The target was the DUF2187 domain-containing protein from Streptococcus.

Target sequence: MWDILITQLYVGRLTGIFEVKSDKRKERYTGQVTEISPSKITIKTADKYQLLQVADILGISLMEELTDE

Starting binder sequence: SKEEIAIKFLEELLKLAKKIKSPSSSNTIFILEVFKRLFEKGEVDEEILSFIIYALEFLVEEYYEEFSEEIRELFEKLIKFLKN

A model of the two together, with the target as the first chain:
């Protein structure tokens, strides 16, 4: 269940990396969550909105920002 | 208990949020149900509580004009309760 992490990414306006199953392979999408429902989420990638089925999500990770240390 | 009171606030907020006929309803309901489950399972430590408070404030700010005065007042009461 990804709901806590999805909430954190949405509320924090953070960029996530979403691994999603498709018919024959895994797809990867990077973006910010803009809409949420029990079955679907919408993420804004670099230049378009992508609809994902929550049931198809295999993994979610936080995209770390580059910093000068 | 503090958890039981929070759950009652969240249940009432959920009833009101489900009556909203706009896109904010889906986002708000999703988040409130996540928080309700966390309190029900006893999984709210201080770090999670701080996040819950921040997220509740985010929802009120983000959807201020879409929320009725009744919903806004209930959100603020819950936020105040959790901060004490």

All structures and binding effects below were computed, and are best read as plausible estimates rather than measurements.

## Trial 1: positions 27, 37 and 63

The starting binder, the first template, received p.Asn27Met, p.Arg37Tyr and p.Tyr63Trp. Asn27 had hydrogen-bonded to target Tyr10 and the target Ile36 backbone, Arg37 had formed a salt bridge with target Asp3, and Tyr63 had hydrogen-bonded to target Tyr10.

Predicted binding was far weaker. The binder could not be placed reliably on the target. Replacing several polar partners at once probably contributed, though no single substitution could be blamed.

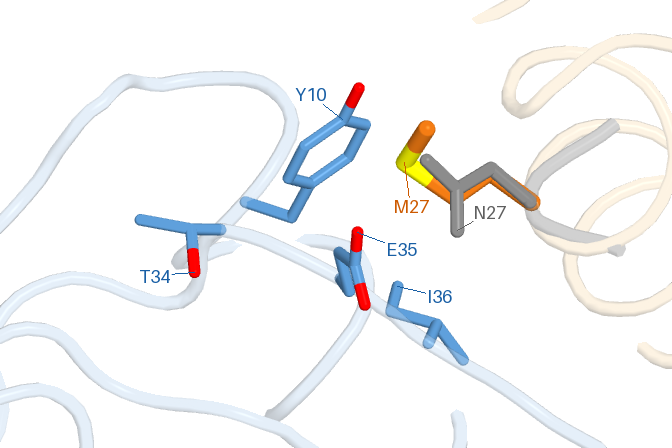
Binder p.Asn27Met, with the old side chain in gray, the new one in orange, and target Tyr10, Glu35 and Ile36 in blue. Each close-up shows one of several predicted models, with close polar atoms joined by dashes; the discussion ignores those that don't recur across predictions.

## Trial 2: position 55

The lone substitution p.Ala55Leu enlarged a residue in the binder's third helix that had rested against target Val11.

The result was a large predicted loss, with no dependable bound arrangement. Alanine's methyl group likely occupied a space too tight for leucine.

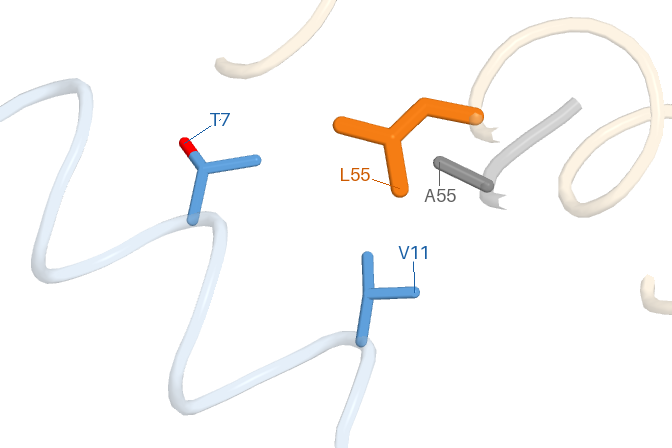
Binder p.Ala55Leu beside target Thr7 and Val11.

## Trial 3: positions 27, 38 and 62

This trial combined p.Asn27Glu, p.Leu38Phe and p.Glu62Asp. Asn27 had bonded to target Tyr10 and Ile36, Leu38 had touched target Ile4, and Glu62 had paired with target Arg13.

The calculation disfavored the set. Glu27 kept the bond to target Tyr10 but not the one to the Ile36 backbone, Phe38 still met target Ile4, and the shorter Asp62 lost the salt bridge. Binder Ser26 and Tyr63 also lost their hydrogen bonds to the target, so a thinner polar network was the likely cause.

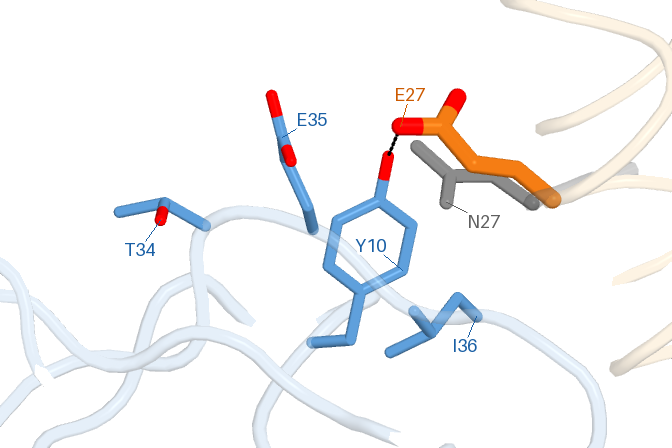
Binder p.Asn27Glu near target Tyr10, Glu35 and Ile36.

## Trial 4: position 58

With p.Phe58Tyr, a hydroxyl was added to a binder ring that had lain against target Tyr10 and Val11.

Computed binding went down. Tyr58 touched the same residues, so the contacts did not explain the loss. Its hydroxyl may have been partly buried without a bonding partner.

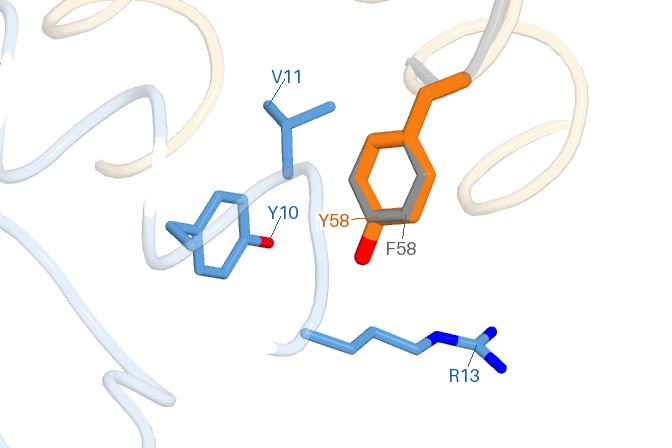
Binder p.Phe58Tyr with target Tyr10, Val11 and Arg13.

## Trial 5: positions 26, 30 and 38

The binder's second helix received p.Ser26Val, p.Phe30Ile and p.Leu38Phe. Ser26 had hydrogen-bonded to the target Ile36 backbone, Phe30 had covered target Asp3, Ile6, Ile36 and Ser37, and Leu38 had met target Ile4.

Together they were predicted to be very harmful, and no trustworthy complex emerged. Valine lacked serine's hydroxyl and isoleucine lacked the broad aromatic face, either of which might have mattered. Phe38 was a less likely cause, having allowed a complex in trial 3.

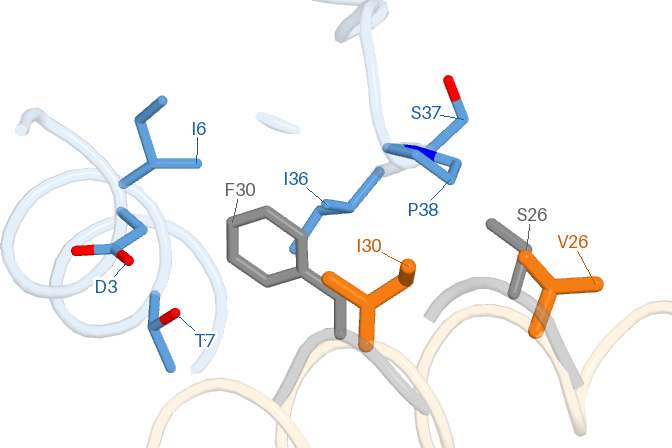
Binder p.Phe30Ile and p.Ser26Val near target Asp3, Ile6, Ile36 and Ser37.

## Trial 6: positions 27, 30 and 38

The same helix was given p.Asn27Thr, p.Phe30Tyr and p.Leu38Tyr. Asn27 had bonded to target Tyr10 and Ile36, Phe30 had spanned the target's helix and strand from Asp3 to Ser37, and Leu38 had touched target Ile4.

Predicted binding was stronger, and this design became the template. Thr27 nestled against target Tyr10 and Ile36, and its backbone added a hydrogen bond to that of Ile36. Tyr30 lay against target Asp3 and Ile36, and Tyr38 against target Ile4. Binder Ser26 newly touched target Ser37, and binder Phe51 reached target Ile4. Compact threonine may have let the backbones approach, but the gain belonged to the whole set.

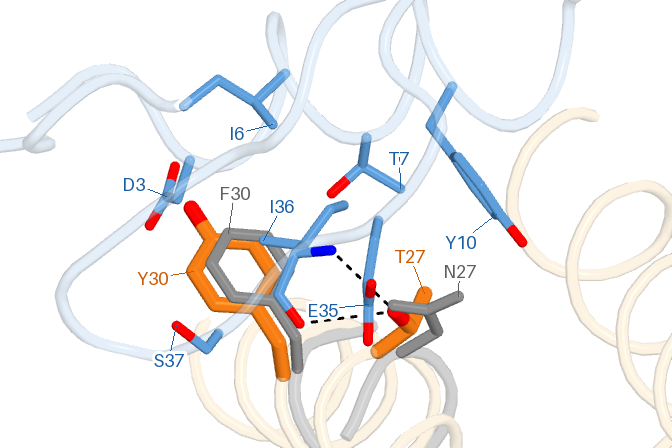
Binder p.Phe30Tyr and p.Asn27Thr with target Asp3, Tyr10 and Ile36.

## Trial 7: position 27

Next, p.Thr27Lys replaced the threonine that had sat against target Tyr10 and bonded to the target Ile36 backbone.

This brought a predicted loss. Lys27 still touched both residues and formed a salt bridge with target Glu35, but its backbone hydrogen bonds vanished, as did binder Ser26's contact with target Ser37. A close fit to the strand seemed worth more than a charge pair on a long, flexible side chain.

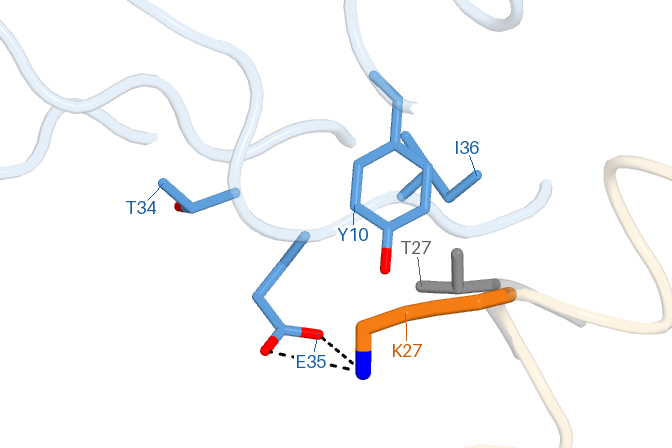
Binder p.Thr27Lys beside target Tyr10, Glu35 and Ile36.

## Trial 8: position 63

The substitution p.Tyr63Asn shortened a third-helix residue that had hydrogen-bonded to target Tyr10.

Computed binding went up, and Asn63 entered the template. It made no lasting target contact. Binder Tyr30 picked up target Pro38, while binder Ser26 and Val34 lost touch with target Ser37 and Ile4, respectively. These shifts did not clearly explain the gain, but the old hydrogen bond appeared dispensable.

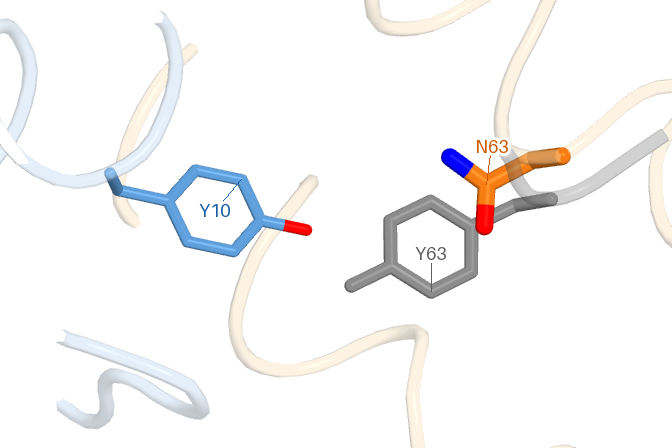
Binder p.Tyr63Asn with target Tyr10.

## Trial 9: positions 41, 48 and 54

Here p.Lys41Gly, p.Ile48Met and p.Tyr54Lys came together. Lys41 had no regular target partner, Ile48 had only grazed target Ile4, and Tyr54 had leaned on target Val11.

Predicted binding was essentially unchanged, so the template stayed. Met48 settled against target Ile4, neither Gly41 nor Lys54 held a contact, and binder Phe58 reached target Arg13. The added packing may have offset what was lost at target Val11.

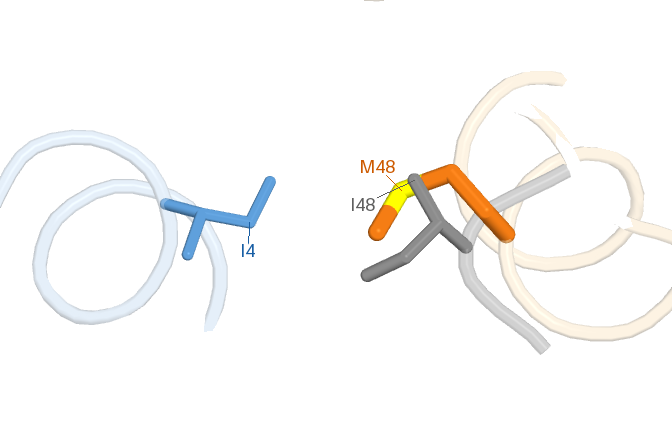
Binder p.Ile48Met beside target Ile4.

## Trial 10: positions 9, 48 and 83

This trial joined p.Ile48Met with p.Phe9Leu and p.Lys83Glu. Ile48 had brushed target Ile4, while Phe9 and Lys83, in the binder's first and fourth helices, had not engaged the target.

The calculation favored the combination, which became the template. Met48 again met target Ile4, and Leu9 and Glu83 made no stable contact. Methionine's longer reach, this time with binder Tyr54 retained, was a plausible reason, although indirect effects of the other two substitutions could not be excluded.

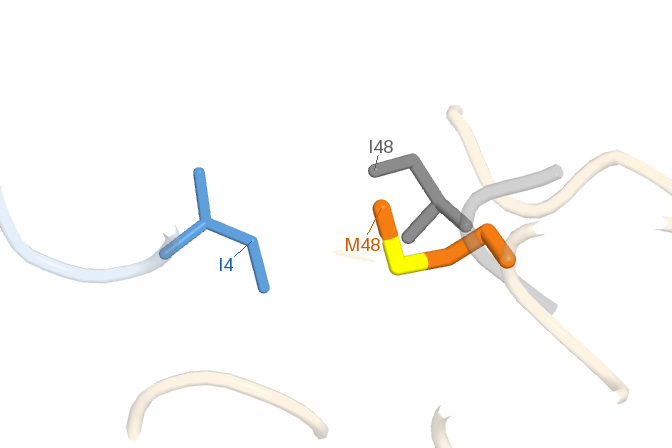
Binder p.Ile48Met with target Ile4.

## Trial 11: positions 30, 48 and 62

The substitutions were p.Tyr30Asp, p.Met48Leu and p.Glu62Ala. Tyr30 had covered target Asp3 and Ile36, Met48 had touched target Ile4, and Glu62 had paired with target Arg13.

Computed binding fell sharply. Leu48 kept its contact, but Asp30 only skimmed target Ser37 and Pro38, and Ala62 lost the salt bridge. Binder Ser26's bond and Thr27's main-chain bond to target Ile36 also disappeared. Trading a ring for a negative charge near target Asp3 probably unsettled this region, perhaps compounded by the missing salt bridge.

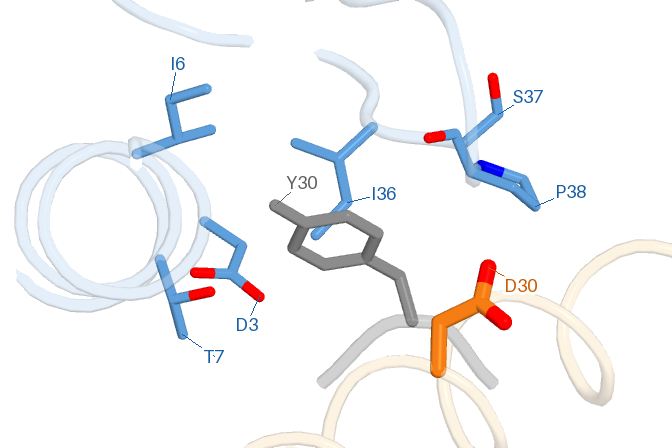
Binder p.Tyr30Asp near target Asp3, Ile36, Ser37 and Pro38.

## Trial 12: position 33

In the binder's second helix, p.Glu33Asn removed a charge that had no consistent target partner.

It was predicted to be harmless but no help, and was not kept. Asn33 did not engage the target either, which probably accounted for the result.

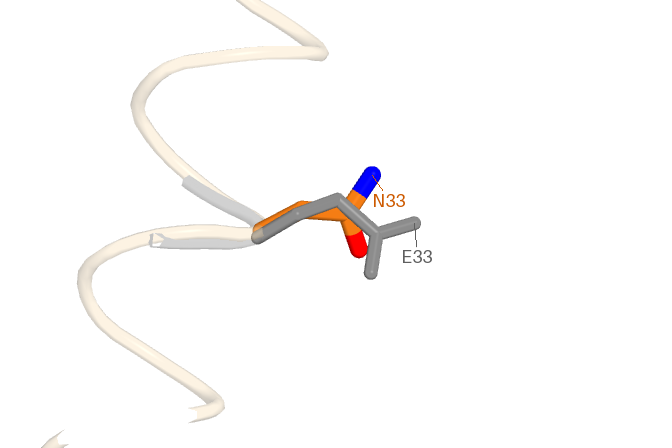
Binder p.Glu33Asn, with no target residue near enough to draw.

## Trial 13: positions 24, 64 and 69

The template received p.Ser24Pro, p.Tyr64Lys and p.Glu69Lys. Ser24 had lightly brushed target Glu35, while Tyr64 and Glu69 had held no target contact.

Computed binding stayed about level, and the template was retained. None of the new residues engaged the target, suggesting that the glancing contact had contributed little.

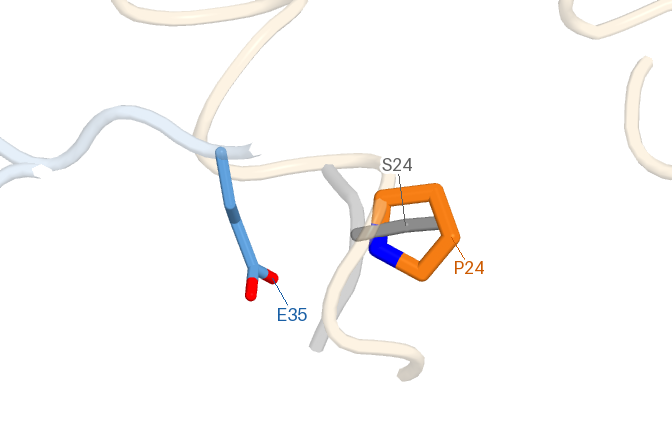
Binder p.Ser24Pro near target Glu35.

## Trial 14: positions 26, 27 and 30

Here p.Ser26Asn accompanied two reversions, p.Thr27Asn and p.Tyr30Phe. Ser26 and Thr27 had bonded to the target Ile36 backbone, and Tyr30 had rested on target Asp3 and Ile36.

Predicted binding was weaker. Phe30 kept those contacts, but Asn26 scarcely reached target Ile36. Asn27 bonded to target Tyr10 and Ile36, though without the link between the two backbones. A looser hold on the strand was the likely cost.

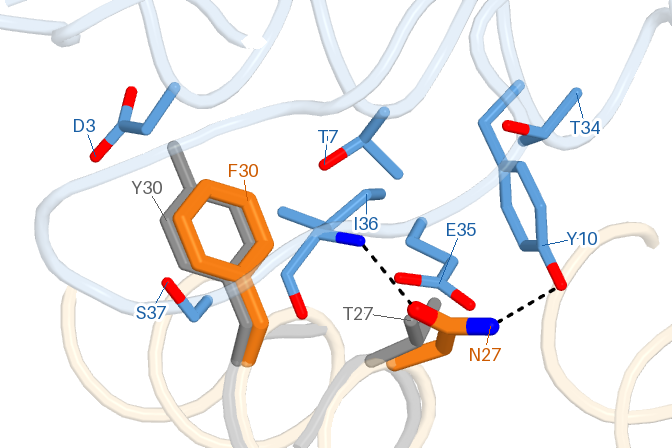
Binder p.Tyr30Phe and p.Thr27Asn with target Asp3, Tyr10 and Ile36.

## Trial 15: position 69

On its own, p.Glu69Lys reversed a fourth-helix charge that had no stable target partner.

There was no clear predicted gain or loss, and it was not carried forward. Lys69 also found no partner, so the sign of this charge seemed unimportant.

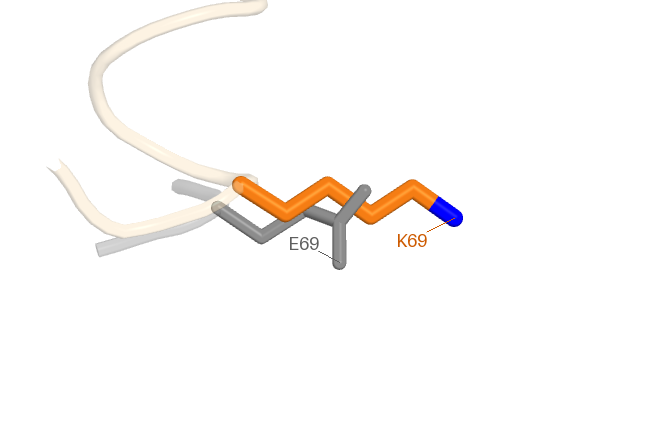
Binder p.Glu69Lys, with no target residue within drawing range.

## Trial 16: position 5

The substitution p.Ile5Lys put a charge at a first-helix position that had not engaged the target.

The calculation was indifferent, and the template stood. Lys5 likewise stayed out of the interface, presumably leaving it undisturbed.

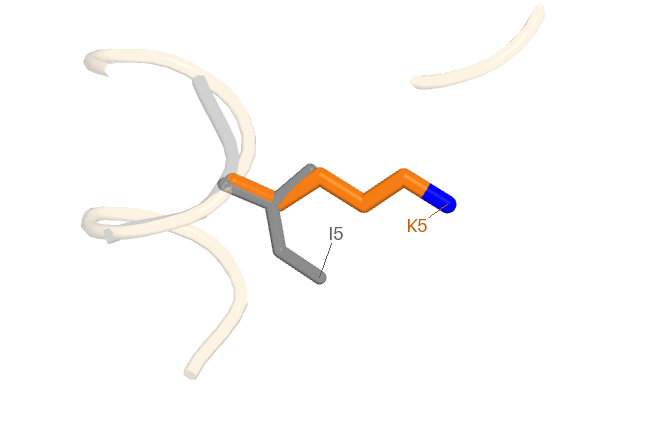
Binder p.Ile5Lys, too far from the target for any of its residues to appear.

## Trial 17: positions 27, 30 and 31

This trial combined p.Thr27Arg, p.Tyr30Trp and p.Ile31Ala. Thr27 had bonded to target Ile36, Tyr30 had covered target Asp3 and Ile36, and Ile31 had fitted against target Thr7 and Tyr10.

The set was strongly disfavored by the calculation. Arg27 bonded to target Tyr10 and paired with target Glu35, but released Ile36. Trp30 spread over target Asp3, Ile6, Ile36, Pro38 and Val54 and bonded to target Thr7, which Ala31 hardly reached. The new contacts apparently could not replace the backbone bonds and isoleucine's packing, though the individual costs were not separated.

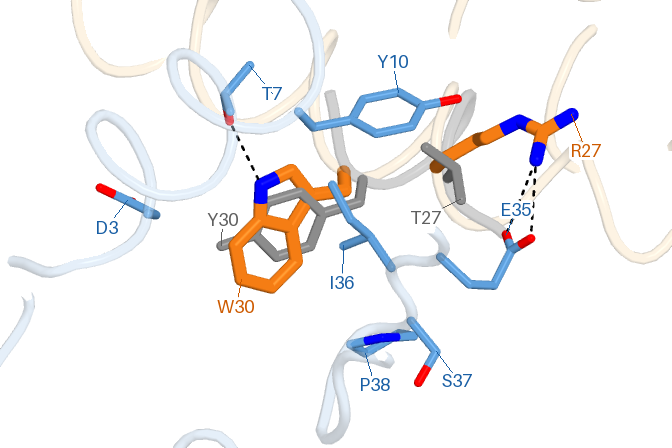
Binder p.Tyr30Trp and p.Thr27Arg near target Asp3, Thr7, Tyr10, Glu35 and Ile36.

## Trial 18: position 22

In a binder loop, p.Ser22Thr added a methyl group to a residue without a regular target contact.

Predicted binding remained about the same, and the substitution was not kept. Thr22 also lay outside the interface, where the extra methyl probably had little to act on.

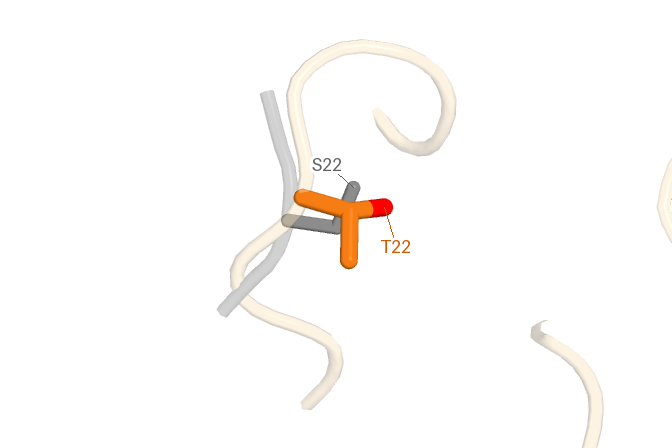
Binder p.Ser22Thr, with no target residue close enough to show.

## The final design and the target's preferences

The best design was the template from trial 10, with far stronger predicted binding than the start and a confidently modelled interface. It carried p.Phe9Leu, p.Asn27Thr, p.Phe30Tyr, p.Leu38Tyr, p.Ile48Met, p.Tyr63Asn and p.Lys83Glu.

Final binder sequence: SKEEIAIKLLEELLKLAKKIKSPSSSTTIYILEVFKRYFEKGEVDEEMLSFIIYALEFLVEENYEEFSEEIRELFEKLIKFLEN

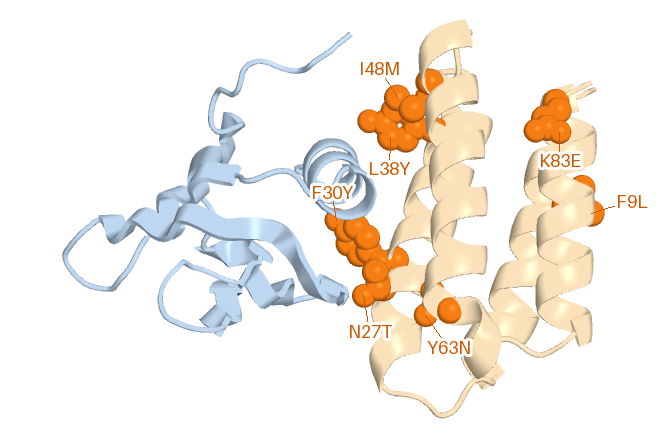
The whole final complex, with the target in pale blue, the binder in pale orange and side chains differing from the start as orange spheres.

At the target's strand, the predictions favored small hydroxyl-bearing residues, binder Ser26 and Thr27, hydrogen-bonded to the target Ile36 backbone. Beside them they favored a single aromatic ring, binder Tyr30, bridging target Ile36 and Asp3.

Along the target's helix, they favored a largely hydrophobic surface. Binder Tyr38, Met48 and Phe51 met target Ile4, binder Ile31 and Phe35 met target Thr7, and binder Phe51, Tyr54, Ala55 and Phe58 surrounded target Val11. Salt bridges from binder Arg37 to target Asp3 and from binder Glu62 to target Arg13 flanked this surface, though neither was tested alone. Asparagine was preferred to tyrosine at binder position 63.

The clearest binder choices to avoid, each disfavored alone in the predictions, were leucine in place of the small Ala55, tyrosine at 58 and lysine at 27. Combined substitutions also argued, less directly, against other long side chains at 27, replacing Ser26, shrinking Ile31, and putting isoleucine, aspartate or tryptophan at 30.